Side-chain replacements in a minibinder against an Acinetobacter DUF4760 protein

The site on the DUF4760 domain-containing protein from Acinetobacter posed a problem of mixed chemistry. Its largely helical surface placed aromatic, aliphatic and methionine side chains beside polar and charged groups, so a binder had to cover nonpolar patches while accommodating neighbours that interact well with water.

Target sequence, possibly one domain of the protein: MIGWLYAGRFQFISTIKSHSIQALMNSRLSDSYTEKFDSITKAVERLKKTQNNKDCLTEFDNLNTQEKLDLRYVLNFYEYISIGIRNNEFDEFLLKQMMRSQLINTFIYFEKYIEDIQKEQPTALINLIQLAIRWKK

Starting binder, 79 residues long: SEELEEELEELEELLEELGQQQKQMLKETRQKLKEAGSSEEKREILREGQKQFGQYAAIYFEIQAMIYEVEEEIEEEAQ

All structures and binding outcomes below were computed, and none was measured. Each design was made from the best one so far, called the parent, which stayed unchanged unless stated. Binder residues are identified by position, while names joining a letter and a number, such as Y80, refer to the target.

Design 1. The replacement was F to Q at position 53, in helix 2, where the ring lay against F77, Y80, I81, F90 and L95 of the target. In predicted binding, this made the binder far inferior to the parent. Glutamine kept only F77 and L95, suggesting that a flexible polar amide filled this hydrophobic pocket poorly.

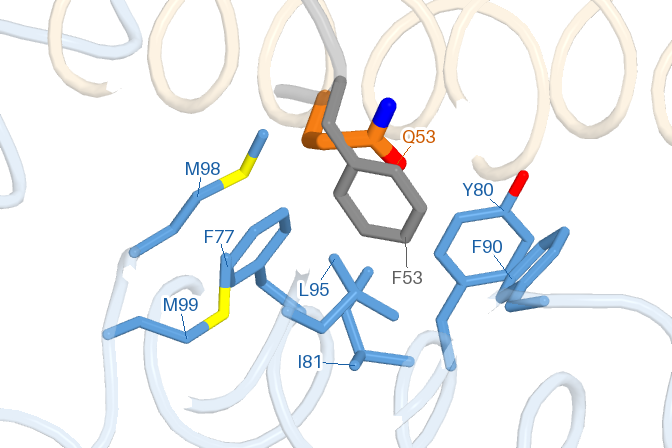
F to Q at position 53, with the old side chain gray, the new one orange and target residues, including F77, F90 and L95, blue. In every panel, a dashed line is a polar contact in that particular model; the text follows the consensus of the predictions, so the two can differ.

Design 2. The replacements were L to Y at position 14, L to T at 26, F to D at 53 and Q to F at 55. The leucines had touched I16, I21, F90 and L94, the phenylalanine its pocket, and the glutamine M25 and S30. Computed binding gave the parent a large advantage. The variant could not be placed reliably; a charge in the hydrophobic pocket was a plausible cause, though not an isolated one.

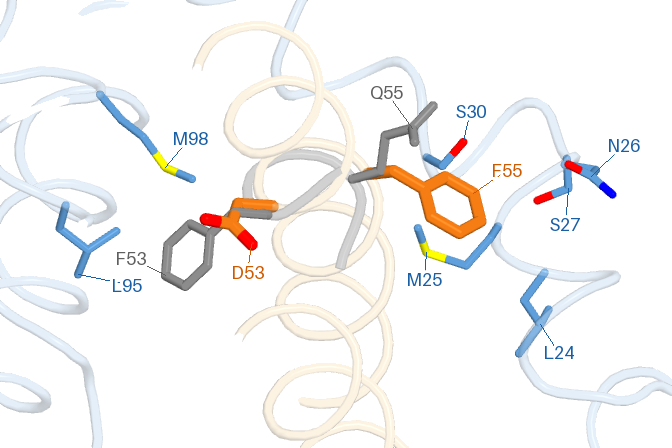
F to D at position 53 and Q to F at 55, overlaid on the parent's pose near target M25, S30 and L95.

Design 3. This combined Q to N at position 22, Q to K at 50, A to L at 58 and M to D at 66. The first glutamine had hydrogen-bonded to Y80 and the second to Y33 and Q102; alanine had touched S30, and methionine W4, R9, F12 and I13. Modeling suggested that the binder lost much of its affinity. Lysine lacked the Y33 bond, leucine reached S32, Y33 and Y73, and aspartate only grazed the target. Lost nonpolar packing at 66 may have contributed.

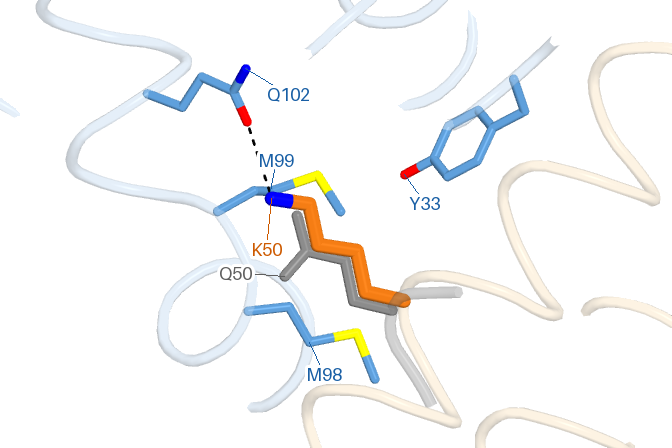
Q to K at position 50, with target Y33, M98, M99 and Q102.

Design 4. The replacement was A to F at position 58, where alanine rested on S30. The resulting binder was predicted to be inferior to the parent. The ring reached L29, S30, S32 and Y73, but helix 1 lost packing against K17 and I21. A bulky nonpolar group probably suited this rather polar spot poorly.

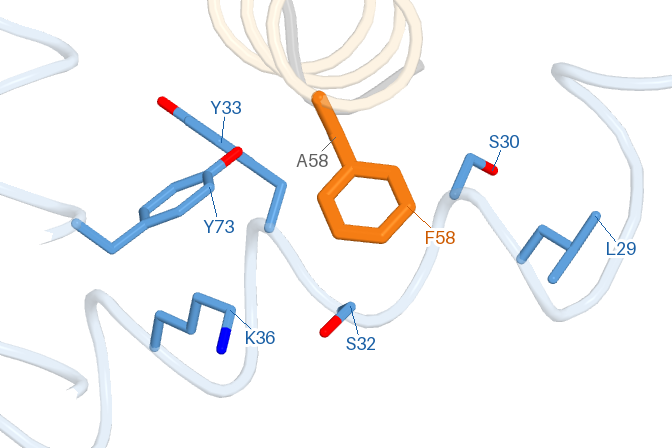
A to F at position 58, with target L29, S30, S32 and Y73.

Design 5. The replacements were Q to I at position 21, K to N at 23, G to W at 49 and G to I at 54. Glutamine had touched I21, lysine had paired with E89, and the glycines had lain near M98, Y33 and F77. The predicted binding comparison went heavily to the parent. No dependable complex emerged. Large side chains may have crowded the close approach that glycine allowed, although the four effects were not separated.

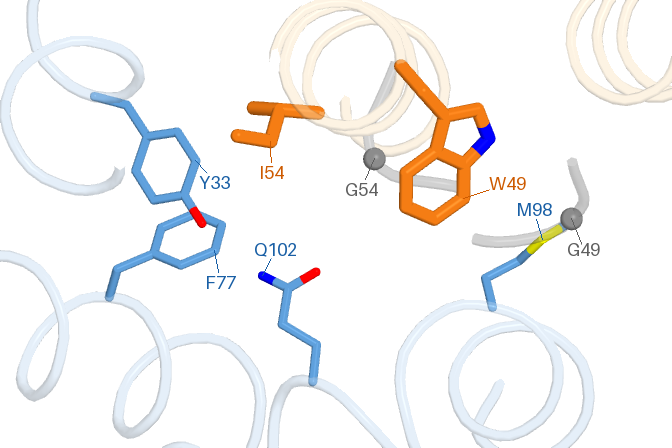
G to I at position 54 and G to W at 49, with target Y33, F77 and M98.

Design 6. This combined E to V at position 7, L to V at 18, Q to L at 50 and E to H at 62. Position 7 had paired with R9, 18 had touched I21, 50 had hydrogen-bonded to Y33 and Q102, and 62 had grazed W4 and S32. Modeling suggested that the binder gained affinity, and all four replacements were carried forward. The valines touched I13 and I21, leucine kept the packing on M98 and M99, and histidine met L29. A better match to the methionines or the new L29 contact may have helped, but neither was isolated.

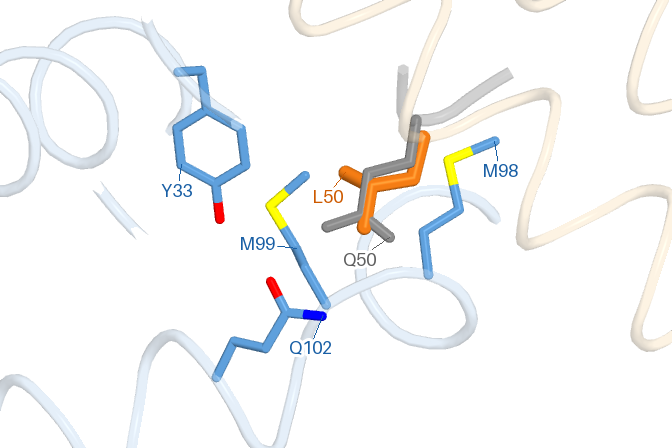
Q to L at position 50, with target Y33, M98, M99 and Q102.

Design 7. The replacement was Q to L at position 22, in helix 1, where glutamine lay against Y80 and F90 and hydrogen-bonded to Y80. In computed binding, this left the binder far inferior to the parent. Its placement became uncertain. Leucine's side chain cannot form that bond, which may have helped to locate the helix.

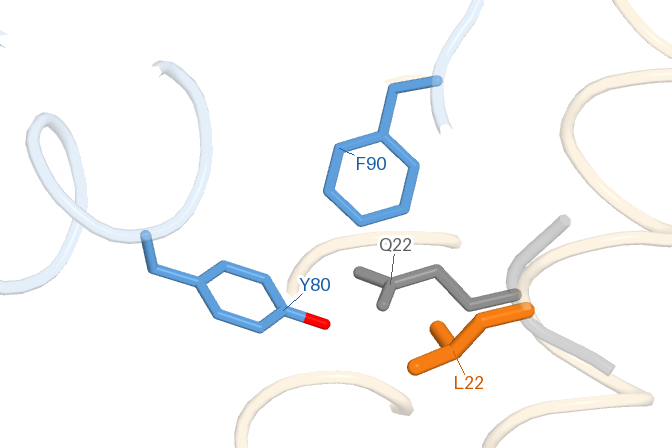
Q to L at position 22, overlaid on the parent's pose near target Y80 and F90.

Design 8. The replacements were E to I at position 17, L to I at 26, F to N at 53 and H to A at 62. The old residues had touched, respectively, I21, the F90 and L94 pair, the F77 pocket and L29. The parent held a wide advantage in predicted binding. No reliable arrangement was found. Removing the ring at 53 probably contributed, given design 1.

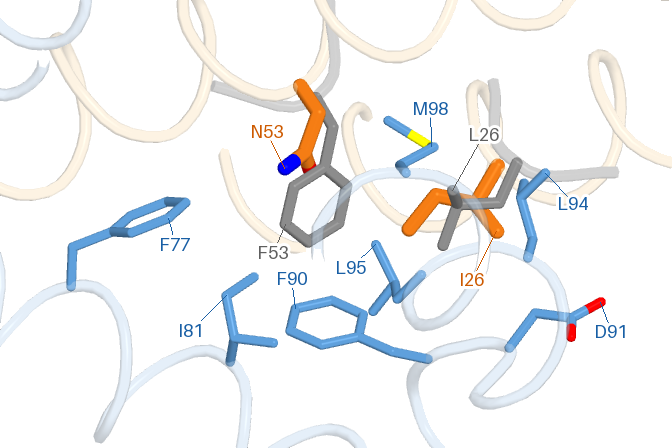
F to N at position 53 and L to I at 26, with target F77, F90, L94 and L95.

Design 9. The replacement was K to Y at position 23, where lysine lay along E89 and F90 and formed a salt bridge with E89. Modeling suggested a large loss of affinity. Tyrosine touched only E89 and carried no charge, implying that the ion pair, the F90 contact or both had mattered.

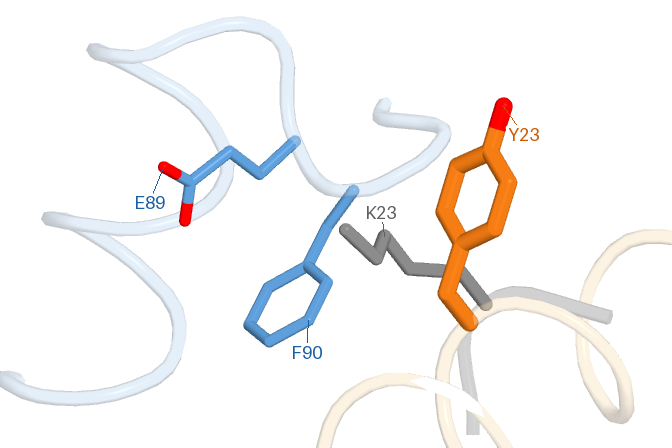
K to Y at position 23, with target E89 and F90.

Design 10. This combined E to L at position 3, Q to R at 55, E to Y at 69 and E to I at 73. Positions 3 and 69 had grazed F10 and F12, 55 had touched M25 and S30, and 73 had paired with R9. Together they were predicted to make the binder inferior to the parent. Arginine added a salt bridge to D31, while the other three made no lasting contact. The new ion pair apparently failed to offset the losses, including the bridge to R9.

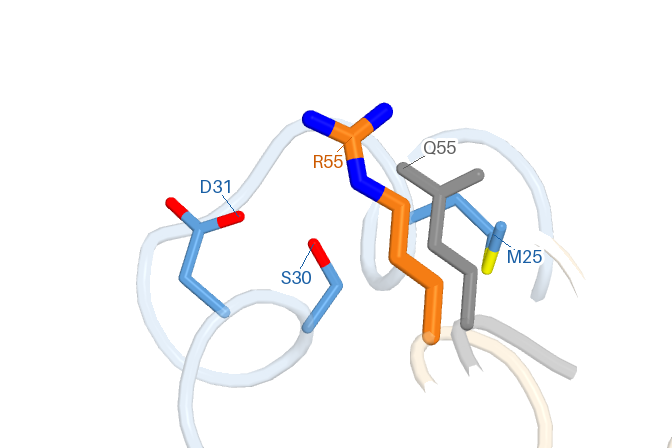
Q to R at position 55, with target M25, S30 and D31.

Design 11. The replacement was L to W at position 46, where leucine rested on Q97. Computed binding strongly favored the parent. The variant had no trustworthy placement, so no contacts explained the result, though tryptophan may have been too large.

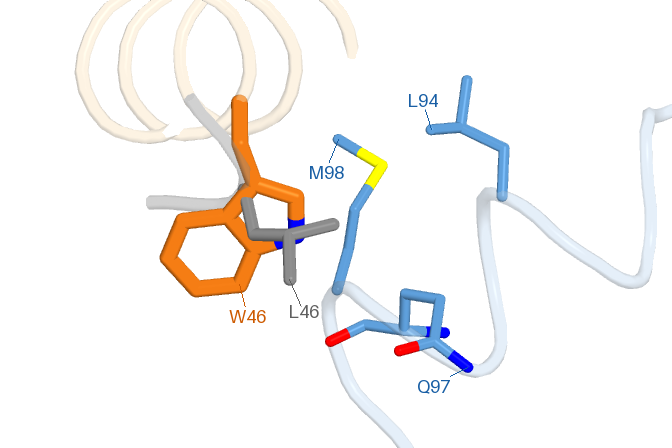
L to W at position 46, with target L94, Q97 and M98.

Design 12. The replacement was A to N at position 58, where alanine still touched S30. Modeling suggested that the binder gained affinity, and this design became the parent. Asparagine hydrogen-bonded to Y73 and to the backbone of L29 and D31, and lay against D31 and S32. Its compact amide probably satisfied polar groups that the earlier leucine and phenylalanine could only cover.

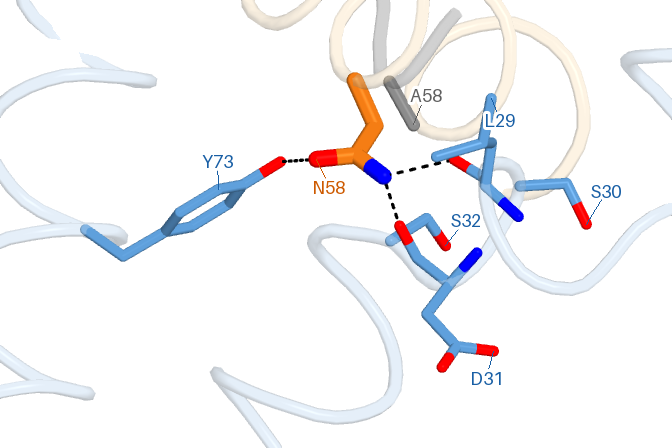
A to N at position 58, with target L29, D31, S32 and Y73.

Design 13. The replacement was Y to K at position 56, where the ring lay on M25. In predicted binding, the variant was inferior to the parent. Lysine hardly reached M25 and the binder shifted, suggesting that the contact between ring and methionine had steadied its orientation.

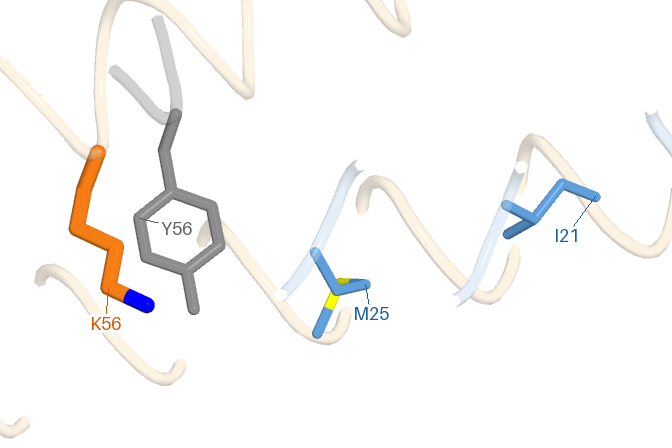
Y to K at position 56, with target I21 and M25.

Design 14. The replacement was R to Y at position 30, where arginine formed a salt bridge with D91. The advantage in computed binding went to the parent. Tyrosine merely brushed L94, so the lost pairing with the acidic loop was the likely cause.

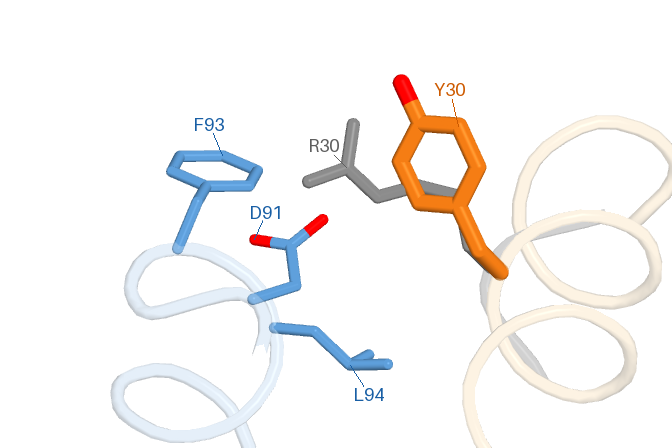
R to Y at position 30, with target D91, F93 and L94.

Design 15. This combined Q to R at position 21, T to Q at 29, L to A at 33 and Y to E at 60. Glutamine had touched I21, threonine L94 and M98, and tyrosine Y80, while leucine had skimmed L94 and Q97. Modeling suggested a steep fall in affinity. Arginine kept I21 and glutamate hydrogen-bonded to Y80, but positions 29 and 33 made little or no contact. Thinner packing around L94 and Y80 may have been jointly responsible.

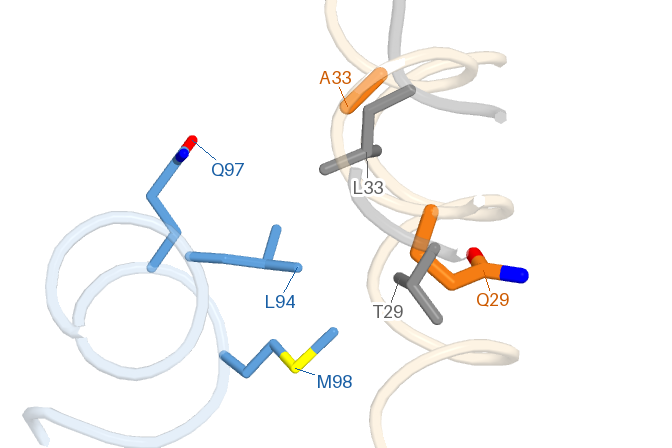
T to Q at position 29 and L to A at 33, with target L94, Q97 and M98.

Design 16. The replacement was Q to P at position 21, where glutamine touched I21. This was predicted to make the binder inferior to the parent. Proline scarcely reached I21, and positions 14 and 17 also lost it. Lacking a backbone NH, proline may have distorted helix 1.

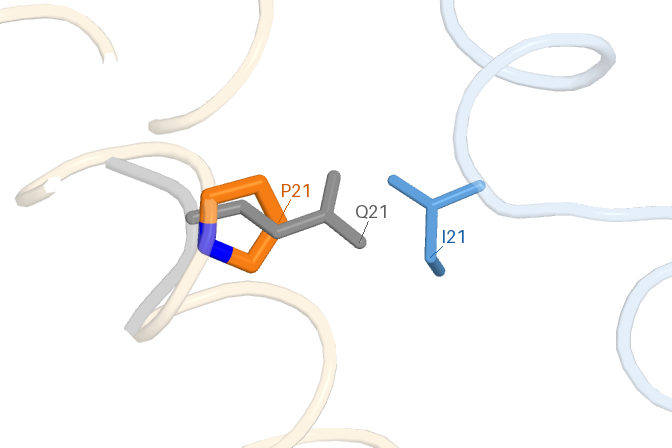
Q to P at position 21, with target I21.

Design 17. The replacements were E to L at position 3, F to Y at 53, A to T at 57 and I to T at 59. Glutamate had lacked a steady partner, phenylalanine had filled its pocket, alanine had touched F77 and Y80, and isoleucine L24 and M25. Predicted binding put the parent far ahead. Leucine reached F10, positions 53 and 57 kept their partners, and 59 lost L24. The contacts did not readily explain so large a loss, though hydroxyl groups on nonpolar surfaces may have been costly.

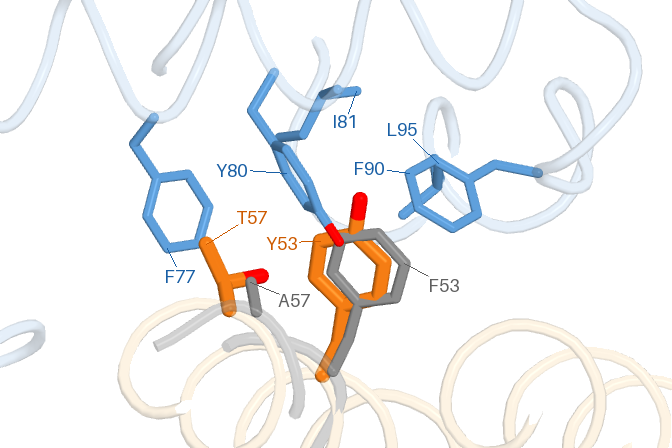
F to Y at position 53 and A to T at 57, with target F77, Y80, I81, F90 and L95.

Design 18. The replacement was I to L at position 59, where isoleucine lay on L24 and M25. Modeling suggested that the binder roughly retained its affinity, and the parent was kept. Leucine lightly touched I21, L24, M25 and L29, so exact shape seemed to matter little between these two nonpolar residues.

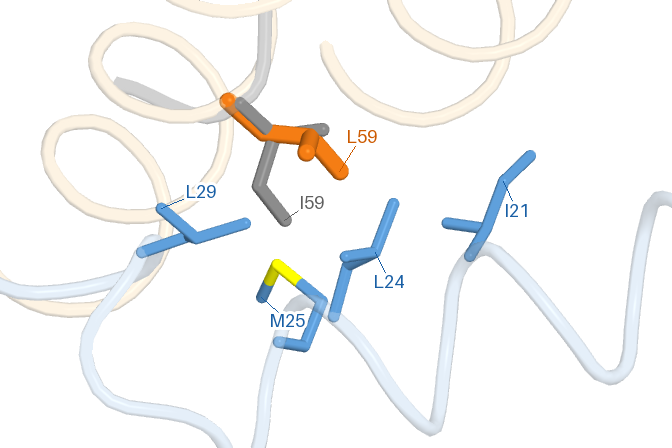
I to L at position 59, with target I21, L24, M25 and L29.

Design 12 was the best overall, with a confidently modelled interface and predicted binding far better than that of the starting binder. It carried E to V at position 7, L to V at 18, Q to L at 50, A to N at 58 and E to H at 62.

Final sequence: SEELEEVLEELEELLEEVGQQQKQMLKETRQKLKEAGSSEEKREILREGLKQFGQYANIYFHIQAMIYEVEEEIEEEAQ

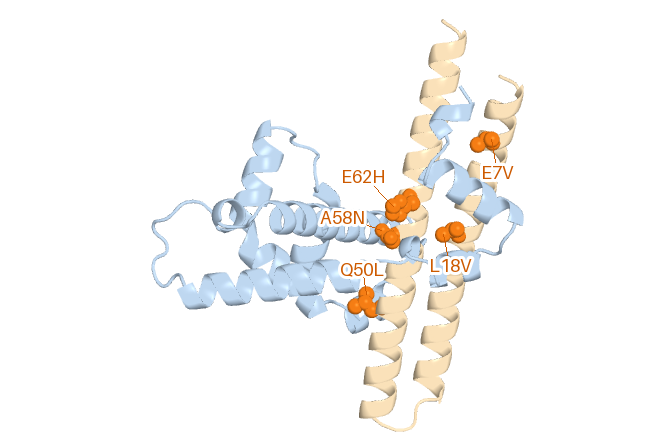
The final complex, with the target pale blue, the binder pale orange and side chains that differ from the start as orange spheres.

The predictions favored a nonpolar core built on F at position 53, in the pocket of target F77, I81, F90 and L95, with Y at 56 covering M25. L at 26, 46 and 50 and aromatic rings at 60 and 61 extended the packing, although most of these were not tested singly, and either I or L served at 59. Around the core, they favored matched polar groups: Q at 22 for Y80, N at 58 for Y73 and the nearby backbone, and positive charges at 23 and 30 for E89 and D91. They argued against polar replacements at 53, large rings at 46 and 58, proline at 21 and, less certainly, bulky residues in place of the glycines at 49 and 54.